Side-chain preferences of a minibinder for a psyllid calmodulin-like protein

A lone arginine stands out among the glutamates and hydrophobic side chains of the binding site on Calmodulin-A-like, a protein from Psyllidae. This protein is the target of a 67-residue helical minibinder. Every structure and every effect on binding described here comes from computation, not from experiment.

Target sequence: MVSLSGKLTLDEEQITEWKEAFALFDKNGSGKIVSKYVGTVMRAIGRNPTEQELEDLLKEVDPDDVGSVDFESFLKLMANHIPNVDSTAELLEAFQVFDKDGVGYISSVELKHILTNLGEKLSDQEVDELIGLADENNTGHVRYEEFAKVMTLA

Starting binder sequence: SRRRRQVYFKLLFHRLKRFFEEDGLSVEELERIVEFYRRKYPDILSDEDFDELLEAVREYAEERERQ

Each design is compared with the parent sequence, meaning the best one found up to that point. Edited residues always belong to the binder, and the partners they touch belong to the target.

The first design, V7L, alters a valine in the first helix that rests against target Leu130, Leu133 and Val150. The edit is predicted to be advantageous and is carried forward. Leucine keeps these partners and also reaches Ala134, so the longer side chain probably fills this hydrophobic patch more completely.

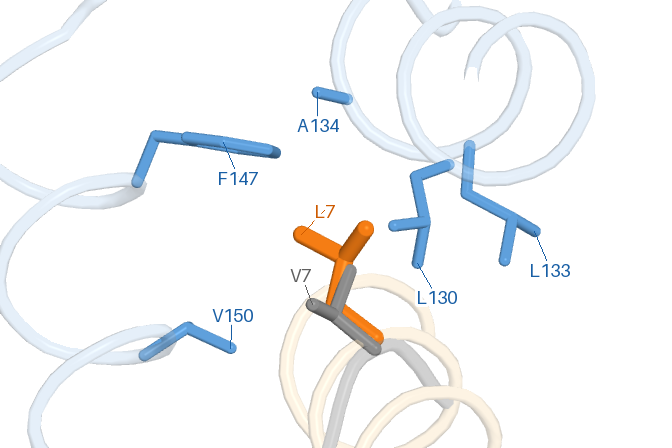
V7L, with the old side chain in gray, the new one in orange, and target residues including Leu130, Leu133, Ala134 and Val150 in blue. In every panel, a dashed line is a polar contact in that particular model; the text goes by what most predictions agree on, which may be fewer bonds.

Further along the helix, H14I replaces a histidine that hydrogen bonds to target Glu126. This too is predicted to be advantageous, and it joins the parent sequence. Isoleucine lies against Glu126 and Leu130, while binder Arg18 gains hydrogen bonds to the target backbone. Covering nonpolar surface seems to be worth more here than the histidine's polar contact.

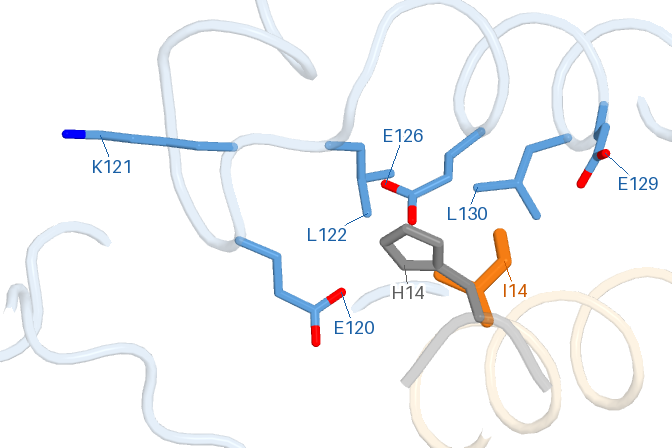
H14I beside target Leu122, Glu126 and Leu130.

R18W removes an arginine that forms a salt bridge with target Glu126, touches Leu122 and hydrogen bonds to the backbone of Glu120 and Lys121. The edit is predicted to be damaging and is dropped. Tryptophan only grazes Arg43 and Lys121. A rigid, uncharged ring is presumably a poor substitute for a flexible cation beside these glutamates.

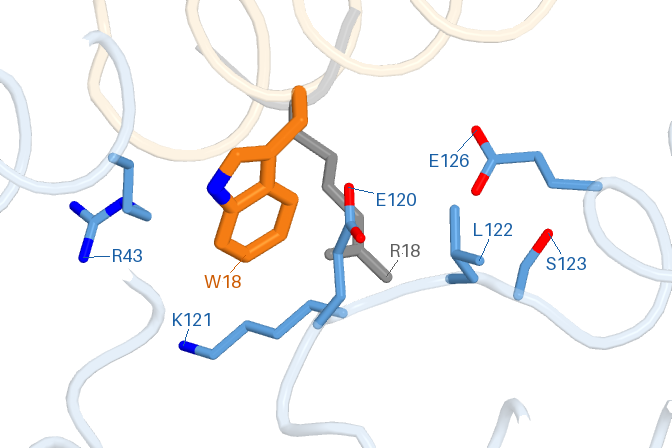
R18W among target Arg43, Glu120, Lys121 and Glu126.

In the loop after the first helix, L25V shortens a leucine that nestles against target Phe25, Tyr37 and Thr40. The predicted effect is damaging, so leucine stays. Valine retains only Phe25, which suggests that it is too short to span the patch.

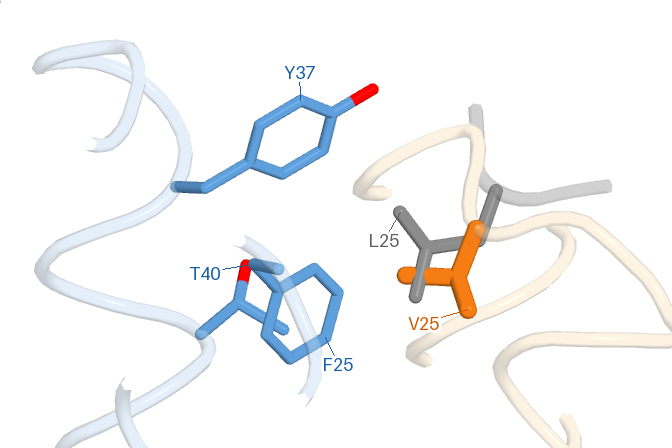
L25V facing target Phe25, Tyr37 and Thr40.

In R2Q/R18Y/E29A, the outgoing Arg2 has no lasting partner, Arg18 engages target Glu120, Lys121, Leu122 and Glu126, and Glu29 pairs with target Lys27. Together the edits are predicted to be severely damaging, and none is kept. The binder can no longer be placed reliably on the target. Losing Arg18 is a plausible cause, given the tryptophan result, but the other edits may contribute.

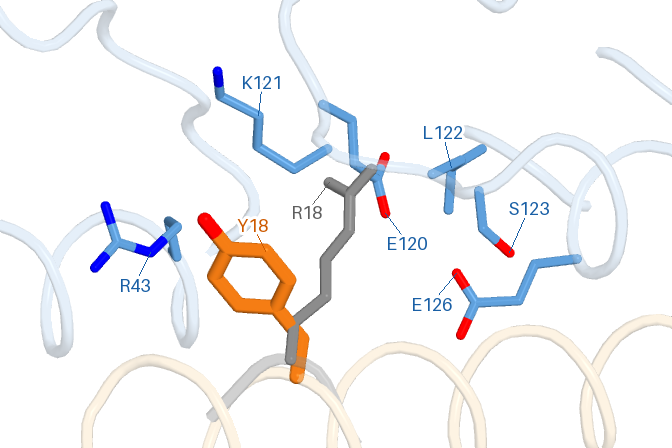
R18Y near target Glu120, Lys121, Leu122 and Glu126.

I14V trims one carbon from the isoleucine lying against target Glu126 and Leu130. It is predicted to be highly damaging and is discarded. Valine touches only Glu126, and binder Leu7 also loses contact with Leu130. Hydrophobic character alone therefore appears insufficient at position 14: the side chain needs the reach to cover Leu130.

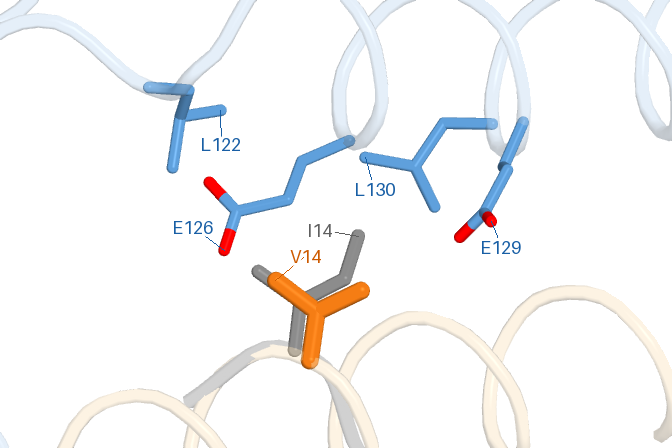
I14V beside target Glu126 and Leu130.

E29D/F36Y/R39Y acts on the second helix, where Glu29 pairs with target Lys27, Phe36 lies across Glu17, Glu20, Ala21 and Leu24, and Arg39 pairs with Glu20. The combination is predicted to be damaging, leaving the parent sequence unchanged. Asp29 preserves its salt bridge, but Tyr36 loses Glu17, and Tyr39 touches Glu20 without complementing its charge. Either loss could be responsible.

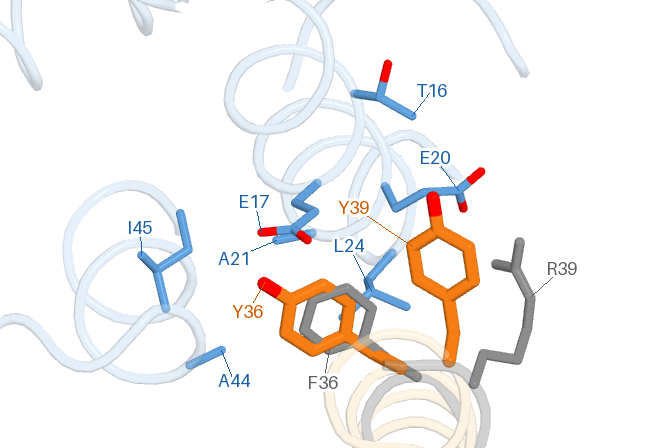
F36Y and R39Y over target Glu17, Glu20, Ala21 and Leu24.

L11K puts a charge in place of a leucine that contacts target Met151 and Leu153. The edit is predicted to be advantageous and is adopted. Lysine forms a salt bridge with Glu120 and leans on Val150, while binder Arg15, Lys40 and Tyr41 gain hydrogen bonds to the backbone at the target's C-terminus. Lysine probably suits this border between nonpolar and acidic surface because it combines a hydrocarbon stem with a charged tip.

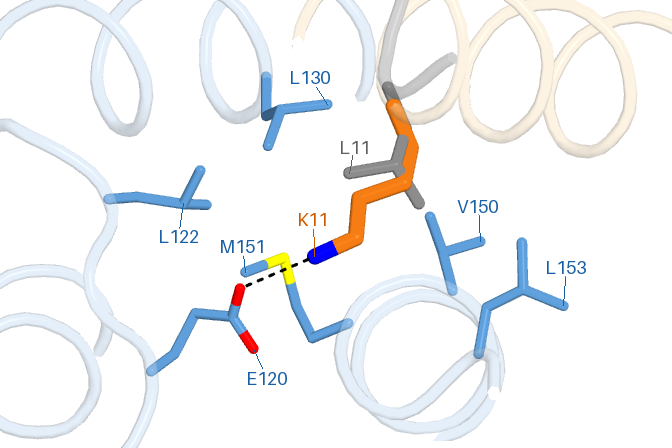
L11K among target Glu120, Val150, Met151 and Leu153.

Of the residues replaced in R4E/D43K/L54A, Arg4 touches target Glu146, whereas Asp43 and Leu54 have no persistent partner. The set is predicted to be tolerated but brings no gain, and it is not retained. Glu4 still touches Glu146 despite their like charges, and the other new residues stay clear of the target. Charge at position 4 seems to matter little, although compensation among the edits is possible.

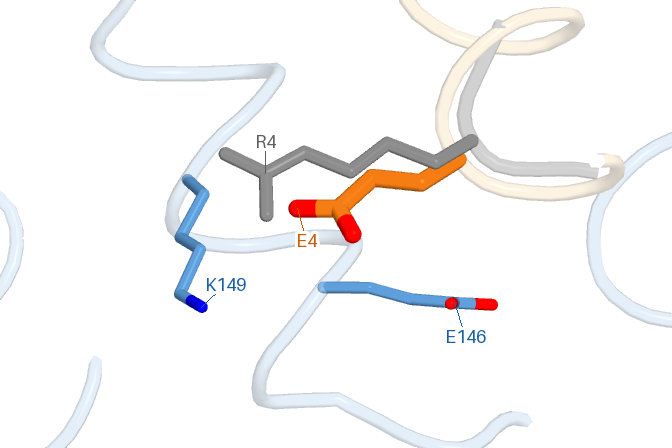
R4E near target Glu146 and Lys149.

Y8L/E29M/Y41F replaces Tyr8, which rests on target Val150 and Leu153; Glu29, which now only skims Tyr37; and Tyr41, which touches Leu153 and Ala154 and hydrogen bonds to the latter's backbone. This design is predicted to be advantageous and becomes the parent sequence. Leu8 keeps the tyrosine's partners, Phe41 keeps Leu153, and Met29 settles against Leu24 and Phe25. Binder Lys11 exchanges its salt bridge for a hydrogen bond to the backbone of Val150. The added hydrophobic contact is an appealing explanation, but no single edit can be credited.

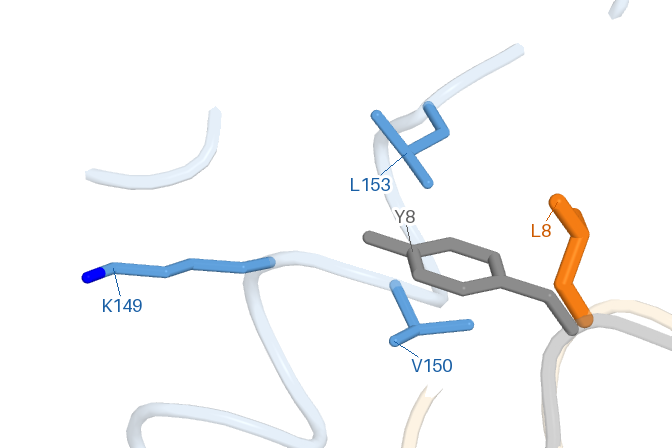
Y8L beside target Lys149, Val150 and Leu153.

Near the binder's N-terminus, R3Y replaces an arginine that pairs with target Glu136 and both touches Ala134 and hydrogen bonds to its backbone. Predicted to be tolerated, with no clear change, the edit is set aside. Tyrosine contacts Ala134, Glu146 and Phe147, but binder Leu7 loses Leu133 and Ala134, so gains and losses may cancel.

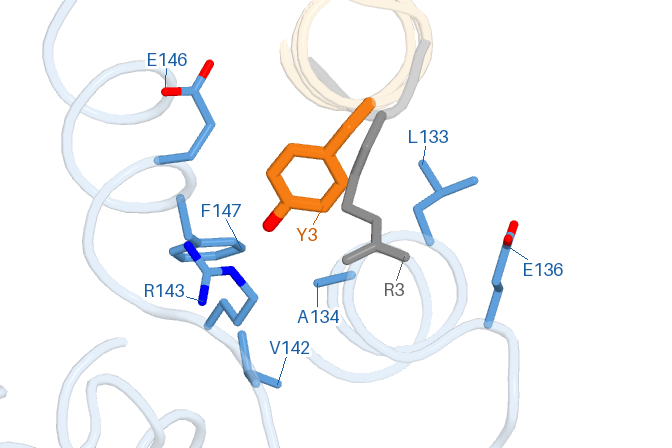
R3Y among target Ala134, Glu136, Glu146 and Phe147.

L25R returns to the loop leucine held by target Phe25, Tyr37 and Thr40. The prediction is that this is severely damaging, and the parent sequence stands. No dependable binding arrangement emerges, possibly because the largely aromatic patch accommodates a charged group poorly. With the valine result, this suggests that both size and nonpolar character matter here.

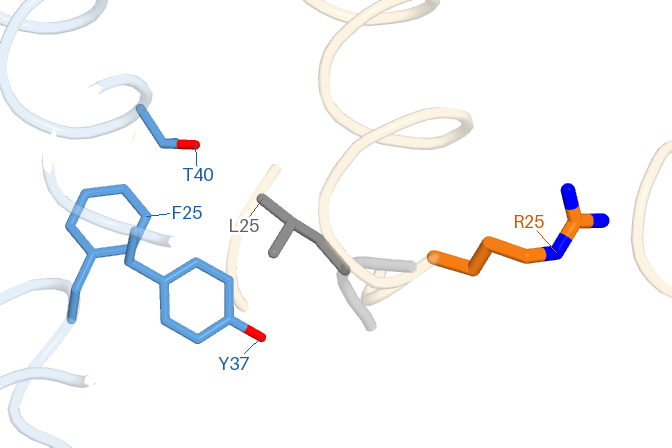
L25R at target Phe25, Tyr37 and Thr40.

R18S/F19L/F41V reduces Arg18, now paired with target Glu120 and Glu126; Phe19, which covers Thr40, Arg43 and Ala44; and Phe41, which touches Leu153. The smaller side chains are collectively predicted to be damaging and are not kept. Ser18 has no stable partner, Leu19 loses Thr40, and Val41 touches Ala154 in place of Leu153. The result again fits a need for Arg18, without isolating it.

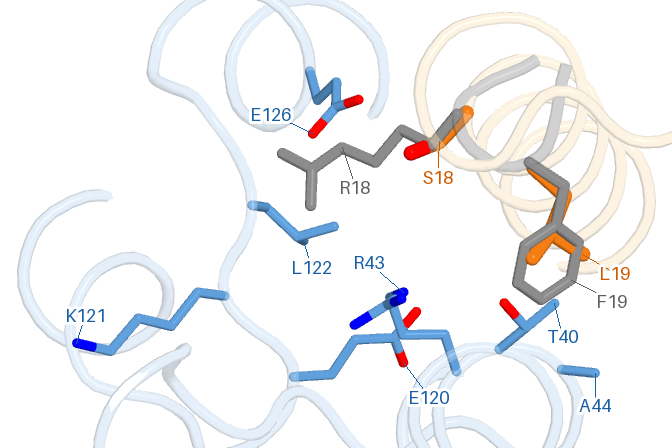
R18S and F19L near target Thr40, Arg43, Ala44, Glu120 and Glu126.

R3E reverses the charge of the arginine that engages target Ala134 and Glu136. The reversal is predicted to be tolerated, though without benefit, so arginine remains. Glutamate merely brushes Leu133 and Ala134. Since tyrosine is also accepted, the salt bridge at this edge of the interface appears dispensable.

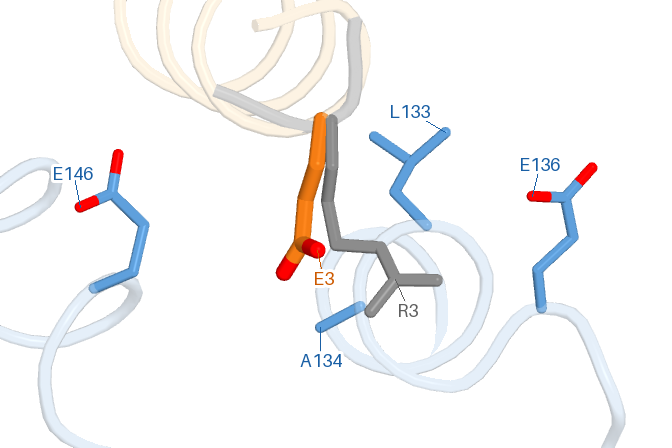
R3E near target Leu133, Ala134 and Glu136.

At the end of the first helix, D23T replaces an aspartate that touches and hydrogen bonds to target Thr40 and forms a salt bridge with Arg43. This edit is predicted to be highly damaging and is rejected. The model yields no trustworthy placement for the binder. Threonine cannot balance the charge of Arg43, and its branched side chain may also fit the helix less well.

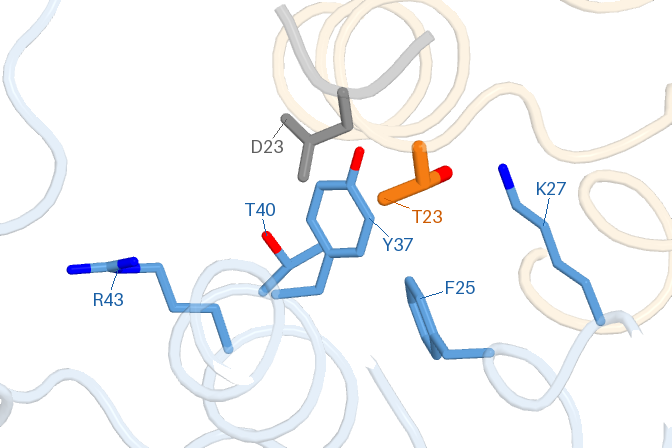
D23T beside target Thr40 and Arg43.

Y37F removes the hydroxyl through which a tyrosine in the second helix hydrogen bonds to the backbone of target Ala44. Its loss is predicted to be damaging, and tyrosine is retained. Phenylalanine makes only glancing contact with Ala44, and binder Arg15 loses its own hydrogen bond there. The hydroxyl probably helps to hold the binder in register.

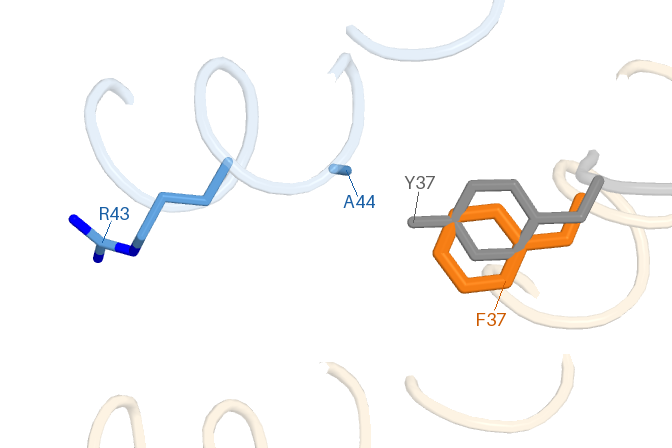
Y37F near target Arg43 and Ala44.

L8M/K17Y/F19E changes Leu8, which lies on target Val150 and Leu153; Lys17, which has marginal contact with Glu129; and Phe19, which covers Thr40, Arg43 and Ala44. The design is predicted to be severely damaging and goes no further. Its position on the target is too uncertain for contacts to be assigned. Exchanging the Phe19 ring for a charge is a reasonable suspect, but the edits cannot be separated.

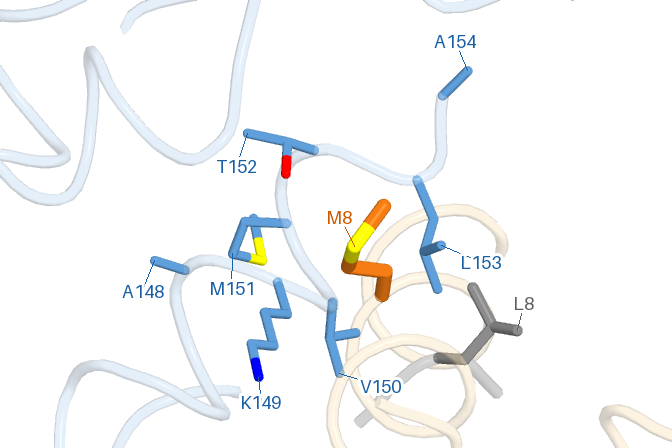
L8M laid onto the parent sequence's pose, near target Val150, Met151 and Leu153.

R4H alters the arginine resting against target Glu146 and Val150. It is predicted to be tolerated, leaving binding essentially level, and is not taken up. Histidine keeps both contacts, consistent with the earlier indication that this position does not need a positive charge.

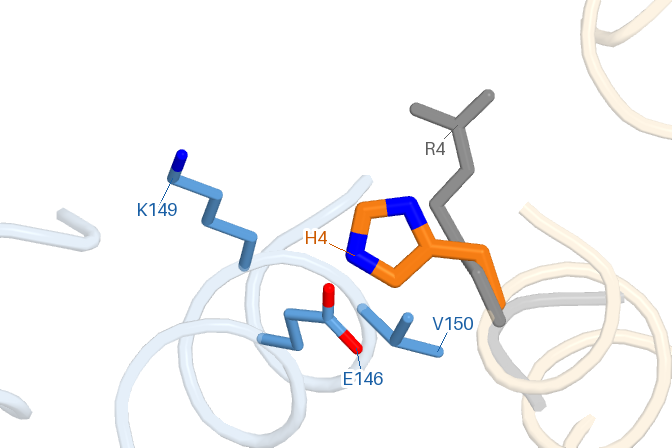
R4H beside target Glu146 and Val150.

The best design overall is the one produced by Y8L/E29M/Y41F, which carries V7L/Y8L/L11K/H14I/E29M/Y41F relative to the start. It is predicted to bind far better than the starting sequence, and its interface is modelled with confidence.

Final binder sequence: SRRRRQLLFKKLFIRLKRFFEEDGLSVEMLERIVEFYRRKFPDILSDEDFDELLEAVREYAEERERQ

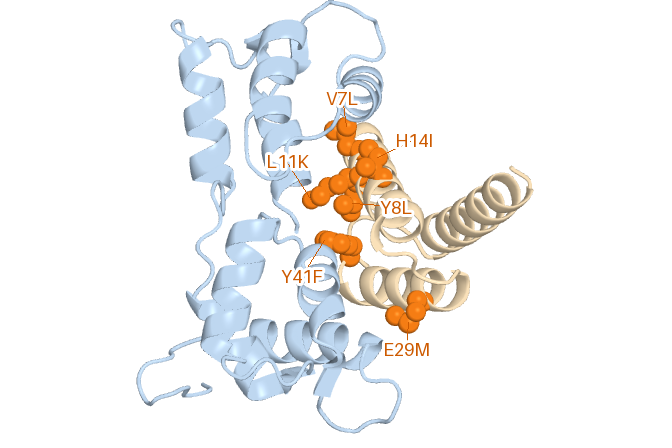
The final complex, with the target in pale blue, the binder in pale orange and the side chains that differ from the start as orange spheres.

The predictions favor a binder that covers the target's hydrophobic patches with side chains of sufficient reach. Binder Leu7 and Ile14 serve the surface formed by target Leu130, Leu133 and Val150, and binder Leu25 spans target Phe25, Tyr37 and Thr40. Valine does less well at all three positions. Binder Leu8, Phe19, Met29, Phe36 and Phe41 extend the nonpolar cover, although their individual contributions are unresolved.

Around these patches, the predictions favor specific polar partners: binder Asp23 for target Arg43 and Thr40, binder Arg18 for target Glu120 and Glu126, the hydroxyl of binder Tyr37 for the backbone of target Ala44, and binder Lys11 beside the target's C-terminal helix. Positions 3 and 4 accept varied side chains. The changes to avoid are shortening the hydrophobic anchors, placing a charge at position 25, and removing the charges at positions 18 and 23 or the hydroxyl at position 37.